# Editing a nanobody against a streptococcal surface protein

The target is a cell wall surface anchor family protein from Streptococcus, possibly a single domain of it.

Target sequence: MRHFRPTLVSVNYSNGNYRFDNLAKYNADGSEISYTVEEFDVPFGYEVSYDQSHLNITNTYKPSVISVEGIKIWNYGDDQDGKRPTSITVNLLADGQKVAEKTVTAADNWKYRFTNLKEFKDELGADGQPVAINYTVTENSVVDYTAEVKGYDIVNTYTPKTVEISGLKTWHDGDN

Starting nanobody, numbered sequentially rather than by an antibody scheme: EVQLVESGGGLVQAGGSLRLSCVASGITIGDNFVAWYRQPPGNERDWVATINGDETYYADSVKGRFTVSRDNAKNTLYLQMNSLEPEDTATYYCWDYWYDIWGQGTLVTVSS

Folding the sequences together gives this model.
């Protein structure tokens, strides 16, 4: 148990000096007091560490991270080989803003993954709780397919092209 | 004070190259999710490129021509723009998504 615990020092990111004045040097028995510091209220998204002296404080920005991953599913209305494109483009949106995209192919087994995505905004919500970043995905349009996004899975359903044909039927028959 | 400051814009002929810089102060961009956007005259801001850790992503319109990179020793994000086309004319902005801060922008004009 410490004889004296100094109050928390918060190290800001531009200049991190702290100071405690007028601390007692000696215990009542004449022995020298050993001081350490602890940071109180470490900012959200930061990890605190201390050097060997336990007097120098480092805050390192280490936000929680997540991944977004999904699969591409192709639904055919019939067996129309060769109509499927060789690749698709998956767009990643963070709170509605496009921030990245990936090309996904059959060589990828039609799978995609975005990693090291920040899980929370830096500012806490009005209730003091972390505010999650809302990640969504979209696909660039693919000719002859309609797309549905189910979570992070993308389902394209084939819509075959149609043609119109017309002609004239003529009777060559002597009945009259 | 936290800032991102873009520079390196200017007037360039079609087919030319420019390198844009985005210098951060008051924060460390490190392995952050950092991106370039551009706003063509009279249009909405469009996503151009992102660097997130070691991964880079590019809009189809710039793929193969633009390269995003960073120099952590200088706390700076770069956008190397090659084979510029008149359609690349825009104000270019950098954005640190992790800190949610934007720069002021740097104008690039590509003449035919």
């Amino acid at each position: 148990m410490r004889h004296f615990r100094p109050t928390l020092v918060s190290v800001n990111y531009s200049n991190g000096n702290y100071r405690f004045d007028n601390l007692a040097k000696y215990n009542a028995d004449g022995s020298e007091i050993s001081y350490t510091v602890e940071e109180f209220d470490v900012p959200f998204g930061y990890e605190v560490s201390y050097d060997q002296s336990h007097l120098n404080i480092t805050n390192t920005y280490k936000p929680s991270v997540i991944s977004v991953e999904g699969i591409k599913i192709w639904n055919y209305g019939d067996d129309q080989d060769g109509k499927r494109p060789t690749s698709i483009t998956v767009n990643l949106l963070a709170d509605g803003q496009k921030v990245a995209e990936k090309t996904v192919t059959a060589a990828d087994n039609w799978k995609y993954r975005f990693t090291n995505l920040k899980e929370f905004k830096d500012e806490l919500g009005a209730d003091g709780q972390p505010v999650a970043i809302n990640y969504t995905v979209t696909e660039n349009s693919v000719v002859d397919y309609t797309a549905e996004v189910k979570g992070y899975d993308i389902v394209n359903t084939y819509t075959p092209k149609t043609v119109e044909i017309s002609g004239l039927k003529t009777w060559h028959d002597g009945d009259n | 004070e936290v800032q991102l400051v873009e520079s390196g814009g200017g007037l360039v002929q079609a087919g030319g190259s420019l390198r844009l810089s985005c210098v951060a102060s008051g924060i460390t961009i490190g392995d952050n999710f950092v991106a370039w956007y551009r706003q063509p005259p009279g249009n909405e801001r469009d996503w151009v490129a992102t660097i997130n850790g070691d991964e880079t992503y590019y809009a189809d319109s710039v793929k193969g021509r633009f390269t995003v990179s960073r120099d952590n020793a200088k706390n700076t994000l770069y956008l190397q723009m090659n084979s510029l086309e008149p359609e690349d004319t825009a104000t270019y902005y950098c954005w640190d998504y992790w800190y949610d801060i934007w720069g002021q922008g740097t104008l690039v004009t590509v003449s035919s």

All structures and binding effects here are computed, not measured.

## Candidate 1

What happens when the starting nanobody takes asparagine 52 to glycine and tyrosine 57 to aspartate in CDR2, plus tyrosine 97 to phenylalanine in CDR3?

Result: A large predicted loss, with no reliable bound structure. In the starting design, Asn52 hydrogen-bonds to the backbone of target Thr115, Tyr57 rests against target Ala100, Lys102 and Phe114, and Tyr97 against target Ala94 and Ile133. Glycine and aspartate remove much more material than phenylalanine does, but no edit is isolated. The starting design remains the current lead.

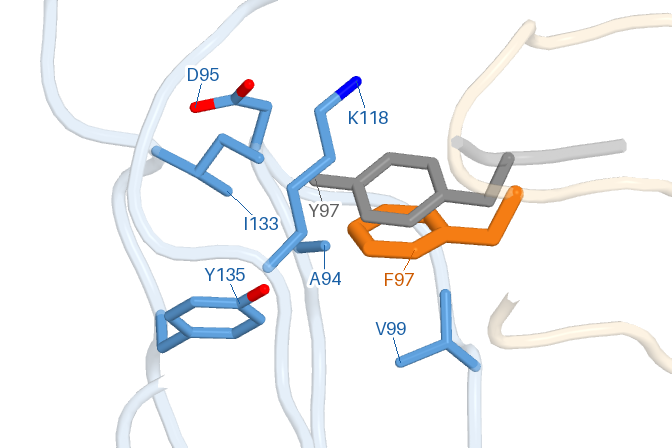
Tyrosine 97 to phenylalanine near target Ala94, Ile133 and Tyr135, with the old side chain gray, the new one orange and target residues blue. Each close-up shows one of several predicted models, with close polar atoms joined by dashes; the text follows the consensus of the predictions, so the two can differ.

## Candidate 2

How does the current lead respond to threonine 50 to valine in CDR2, with tyrosine 97 to methionine and tyrosine 99 to isoleucine in CDR3?

Result: Binding is predicted to weaken sharply. Valine lacks the hydroxyl with which Thr50 can hydrogen-bond to the backbone of target Val99. Both CDR3 rings also go, including that of Tyr99, which lies against target Tyr61. Any of these could explain why the nanobody no longer docks convincingly.

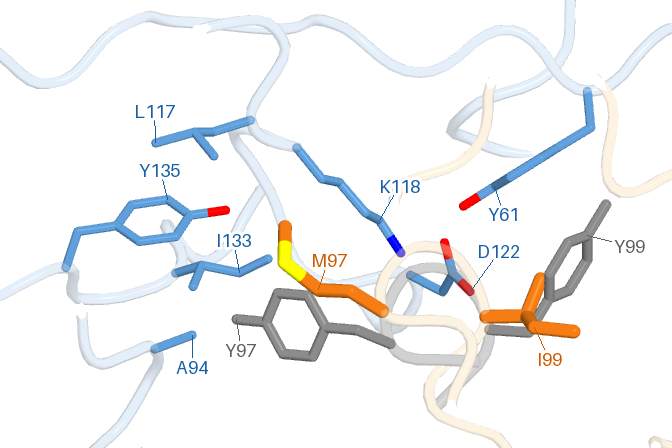
Tyrosine 97 to methionine and tyrosine 99 to isoleucine, with target Tyr61, Ala94 and Ile133.

## Candidate 3

What does glutamate 55 to aspartate do in CDR2?

Result: The predicted loss is large. Glu55 only grazes target Thr115, and aspartate keeps its charge while being one carbon shorter. The contacts do not explain why the binding mode becomes uncertain.

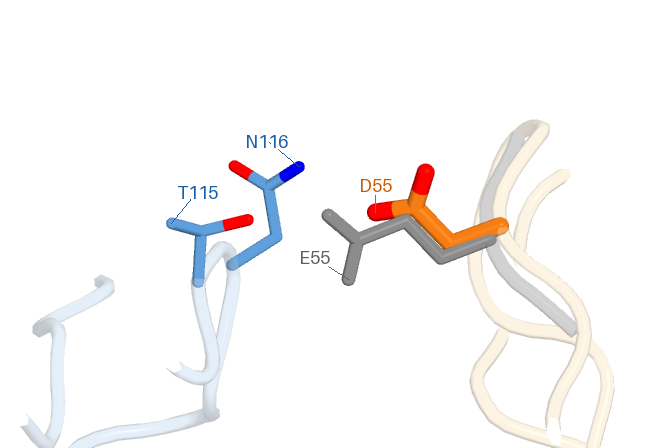
Glutamate 55 to aspartate beside target Thr115 and Asn116.

## Candidate 4

And glutamate 55 to valine, paired with tyrosine 57 to serine?

Result: This pair is predicted to weaken binding greatly, leaving no dependable placement. Serine is too small to cover target Ala100, Lys102 and Phe114 as Tyr57 does. However, position 55 has already proved sensitive alone, so either edit could be responsible.

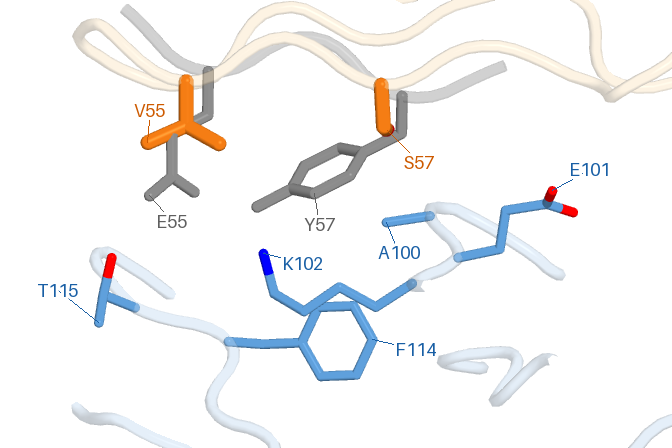
Tyrosine 57 to serine and glutamate 55 to valine, with target Ala100, Lys102, Phe114 and Thr115.

## Candidate 5

What follows from tyrosine 97 to lysine alone?

Result: A steep predicted loss. Tyr97 sits on target Ala94 and Ile133, both nonpolar. A flexible, charged side chain probably suits that patch poorly, although no trustworthy complex emerges to confirm this.

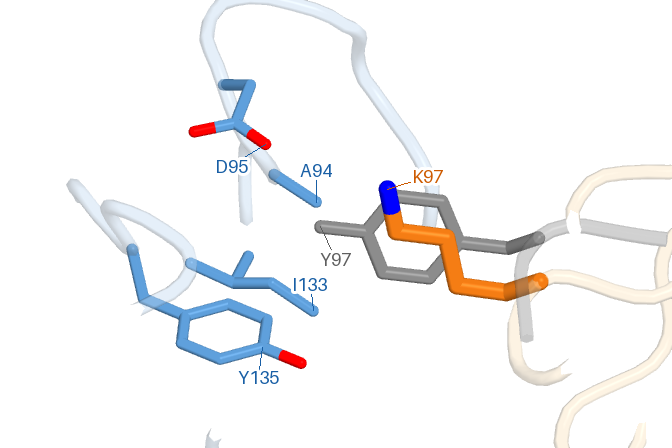
Tyrosine 97 to lysine near target Ala94, Asp95, Ile133 and Tyr135.

## Candidate 6

How do asparagine 52 to aspartate and tyrosine 99 to valine fare together?

Result: They are predicted to weaken binding severely, and the docking is unresolved. Aspartate resembles asparagine in shape but cannot donate a side-chain hydrogen bond, which may matter beside the backbone of target Thr115. Valine offers target Tyr61 less surface than a ring does. The two effects cannot be separated.

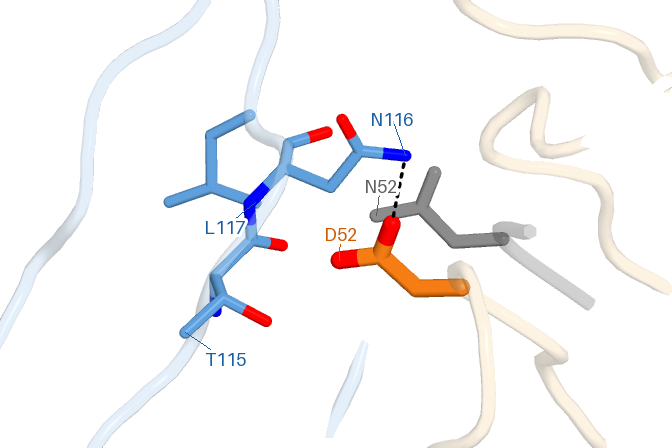
Asparagine 52 to aspartate beside target Thr115, Asn116 and Leu117.

## Candidate 7

What about one edit per CDR: phenylalanine 33 to valine, glutamate 55 to threonine and tryptophan 98 to tyrosine?

Result: The combination brings a large predicted loss and no credible bound arrangement. In the current lead, Phe33 covers target Val99 and Leu117. Trp98 lies against target Tyr61 and Pro63, while its backbone hydrogen-bonds to target Tyr61 and Lys118. Shrinking both side chains may loosen the fit, but the edit at position 55 is also a suspect.

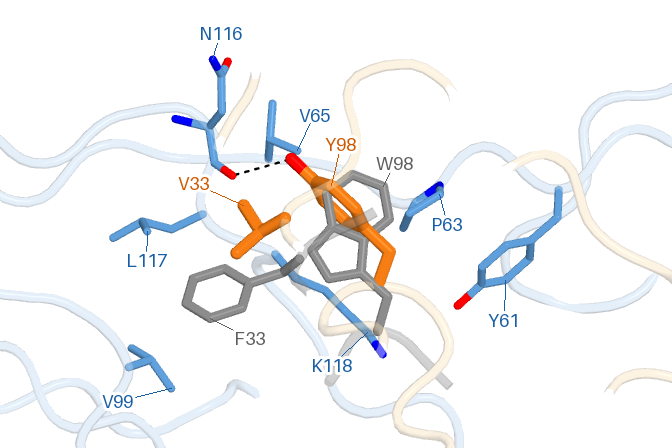
Tryptophan 98 to tyrosine and phenylalanine 33 to valine, with target Tyr61, Pro63, Val99 and Leu117.

## Candidate 8

What if CDR3 takes tyrosine 97 to alanine and tyrosine 99 to glutamine?

Result: Binding is predicted to weaken, though less drastically than in earlier candidates. Ala97 makes no lasting contact, giving up target Ala94 and Ile133. Gln99 leaves target Tyr61 and only brushes target Asp122. Lost packing is the likely cost, and the starting design stays the current lead.

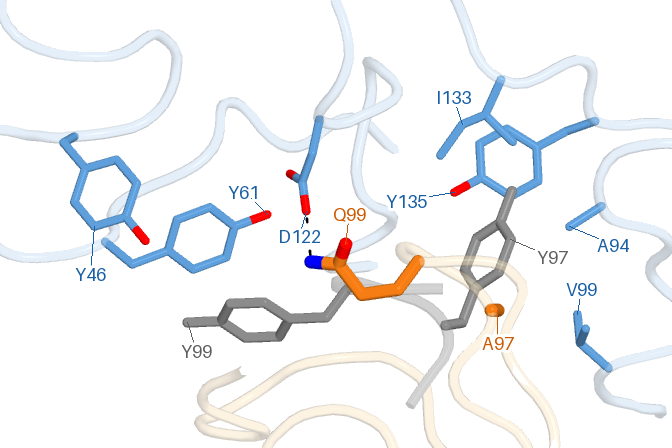
Tyrosine 97 to alanine and tyrosine 99 to glutamine, with target Tyr61, Ala94, Asp122 and Ile133.

## Candidate 9

Where do asparagine 52 to phenylalanine and tyrosine 99 to asparagine take the design?

Result: To a heavy predicted loss, with the nanobody's placement in doubt. Phenylalanine's side chain cannot hydrogen-bond to the backbone of target Thr115 and may crowd that loop. Asparagine may be too short to lie along target Tyr61. Neither explanation is tested separately.

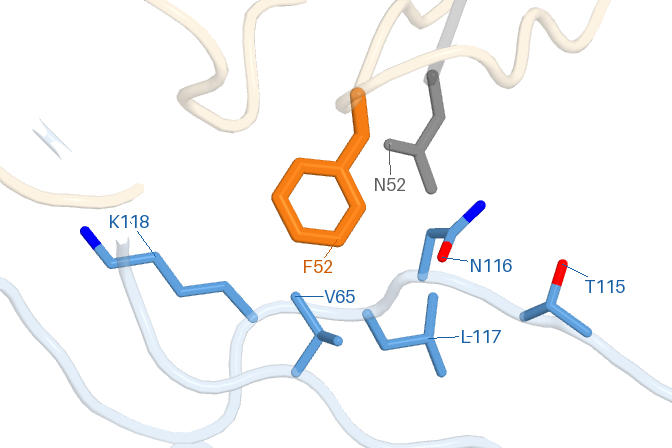
Asparagine 52 to phenylalanine near target Thr115, Asn116 and Leu117.

## Candidate 10

What is the effect of tyrosine 99 to arginine alone?

Result: This edit is predicted to strengthen binding. Arg99 keeps the packing against target Tyr61 and adds a hydrogen bond to target Tyr46. Arginine's long chain and flat, charged tip can lie along a ring while reaching a polar partner, which plausibly explains the gain. The Arg99 design becomes the current lead.

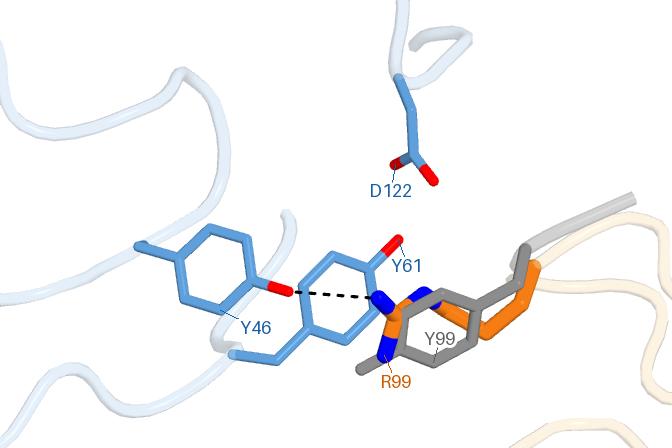
Tyrosine 99 to arginine among target Tyr46, Tyr61 and Asp122.

## Candidate 11

With Arg99 in place, what comes of aspartate 31 to asparagine and phenylalanine 33 to glutamine in CDR1?

Result: A predicted gain. Asp31 had no persistent contact, whereas Asn31 lightly touches target Asn116. Gln33 only skims target Val99, Asn116 and Leu117, giving up the firmer packing of Phe33.

Elsewhere, nanobody Asn52 settles against target Asn116, but nanobody Tyr37 loses its hydrogen bond to target Gln97, and nanobody Trp95 leaves target Val99. A better fit around target Asn116 may contribute, though these mixed changes give no clear explanation. Both edits join the current lead.

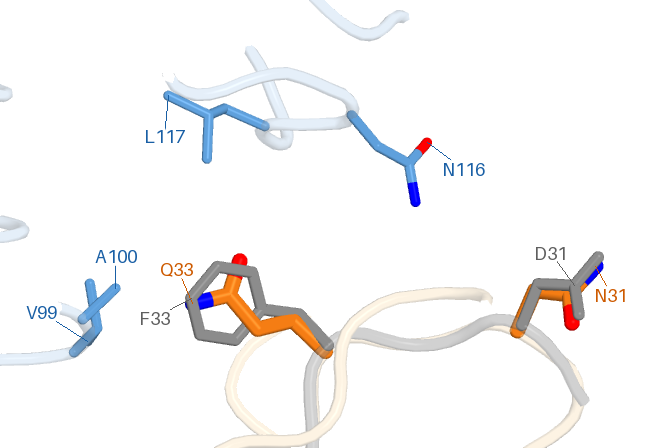
Phenylalanine 33 to glutamine and aspartate 31 to asparagine, with target Val99, Asn116 and Leu117.

## Candidate 12

What happens on restoring the original residue with arginine 99 to tyrosine?

Result: The reversal is predicted to weaken binding dramatically, and no clear binding mode survives. In the current lead, Arg99 forms a salt bridge with target Asp122 besides contacting target Tyr46 and Tyr61. Neutral tyrosine cannot supply that charge pairing. Since the starting design docked with Tyr99, the edited CDR1 may make the interface more reliant on arginine, which stays.

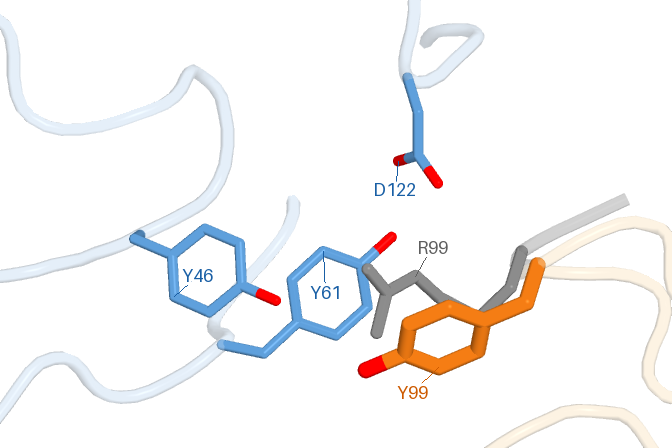
Arginine 99 to tyrosine among target Tyr46, Tyr61 and Asp122.

## Candidate 13

How does tyrosine 57 to glutamine compare with the current lead?

Result: It gives a predicted loss. Gln57 still meets target Ala100 and adds a hydrogen bond to the backbone of target Glu101, but it gives up packing against target Lys102 and Phe114.

Nanobody Gln33 and Trp95 gain contacts with target Val99, and nanobody Glu55 forms a salt bridge with target Lys102. Meanwhile, nanobody Asn52 loses its hold on target Asn116, and nanobody Lys63 its salt bridge with target Glu101. The new contacts apparently do not repay these losses, so Tyr57 stays.

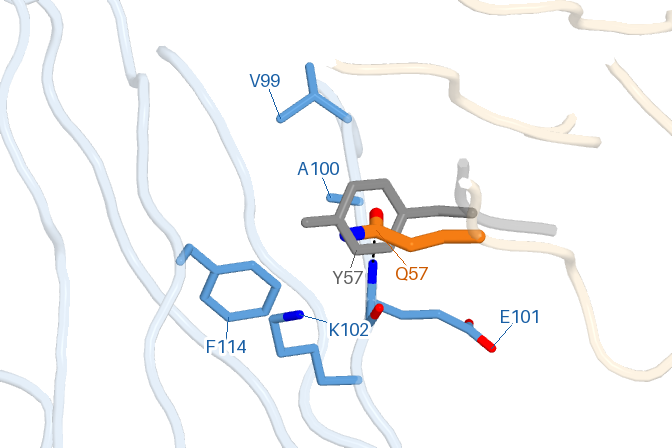
Tyrosine 57 to glutamine near target Ala100, Glu101, Lys102 and Phe114.

## Candidate 14

What results from glutamine 33 to leucine in CDR1, alanine 59 to glycine in CDR2 and tyrosine 97 to phenylalanine in CDR3?

Result: Together they are predicted to strengthen binding. Leu33 packs against target Val99, which glutamine only skimmed, and nanobody Trp95 returns to the same residue. Phe97 keeps the current lead's packing on target Ala94, Ile133 and Tyr135, while losing the hydrogen bond to target Tyr135. Gly59, like alanine, hardly meets target Glu101.

Better nonpolar coverage of target Val99 is a reasonable explanation, but no single edit can be credited. All three enter the current lead. Phe97 also appeared in candidate 1, showing that a tolerated edit can hide within a losing combination.

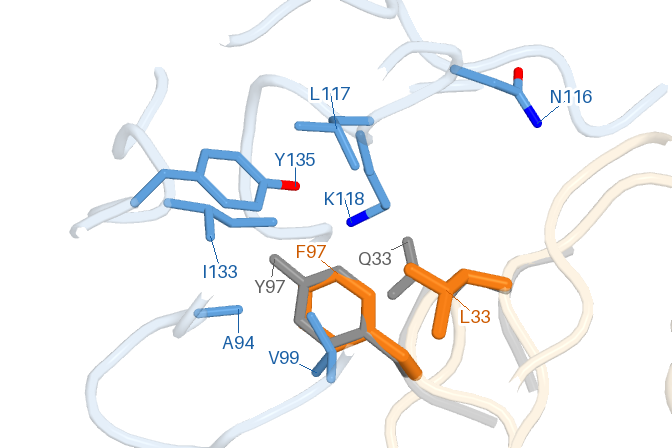
Tyrosine 97 to phenylalanine and glutamine 33 to leucine, with target Ala94, Val99, Ile133 and Tyr135.

## Candidate 15

What about isoleucine 29 to leucine in CDR1, with glycine 53 to aspartate and glycine 59 to alanine in CDR2?

Result: Predicted binding is essentially unchanged. Neither residue at position 29 holds the target, and position 59 remains at the fringe of target Glu101. Asp53 presses against target Asn116, which glycine only grazed, and nanobody Tyr37 regains its hydrogen bond to target Gln97. These extra contacts bring no clear benefit, so the edits are not kept.

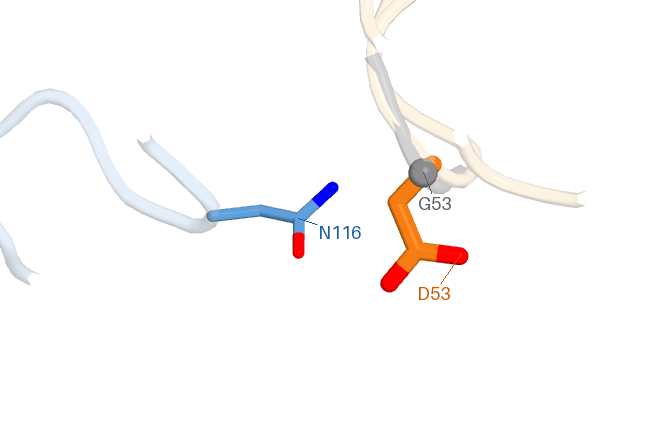
Glycine 53 to aspartate beside target Asn116.

## Candidate 16

What does tyrosine 57 to lysine do?

Result: The predicted loss is large, with no convincing complex. Lysine removes the ring spanning target Ala100, Lys102 and Phe114, and may place a positive charge near target Lys102. Lost packing fits every replacement tried here, while repulsion could explain why lysine costs more than glutamine.

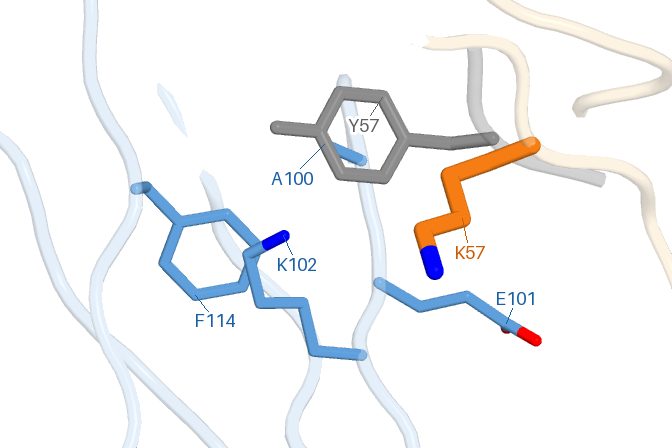
Tyrosine 57 to lysine near target Ala100, Glu101, Lys102 and Phe114.

## The resulting design

Candidate 14 is the best overall, with a large predicted gain over the start and a confidently modelled interface. It carries Asn31, Leu33, Gly59, Phe97 and Arg99.

Its sequence: EVQLVESGGGLVQAGGSLRLSCVASGITIGNNLVAWYRQPPGNERDWVATINGDETYYGDSVKGRFTVSRDNAKNTLYLQMNSLEPEDTATYYCWDFWRDIWGQGTLVTVSS

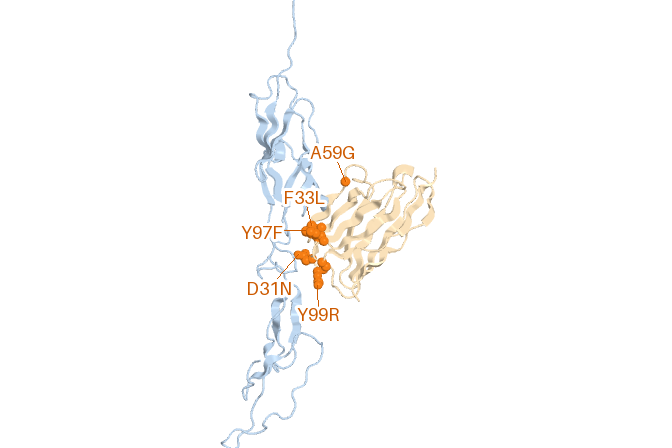
The whole complex, with the target pale blue, the nanobody pale orange and side chains that differ from the start as orange spheres.

## What this target wants

The predictions favor close coverage of the target strand from Gln97 to Glu101. Nanobody Tyr37, Trp47, Trp95 and Trp102 pack along it, while Tyr37, Trp47 and Thr50 hydrogen-bond to its backbone. None of these was edited alone, so their importance is inferred from the structure. Leu33 adds a nonpolar contact with target Val99.

In CDR3, the predictions favor an aromatic ring at position 97 against target Ala94, Ile133 and Tyr135, with the hydroxyl apparently dispensable. The best design keeps bulky Trp98 against target Tyr61, Pro63 and their neighbors. Arginine at position 99 has the clearest support, combining packing on target Tyr61, a hydrogen bond to target Tyr46 and a salt bridge with target Asp122.

Nearby, the favored arrangement keeps Tyr57 over target Ala100, Lys102 and Phe114, and uses Asn52 and the backbone of Asn31 to hydrogen-bond with the target loop around Asn116.

The predictions argue against lysine at position 57 or 97, giving up the ring at 57, and removing Arg99. They also favor leaving Glu55 alone, even though its contacts do not reveal why.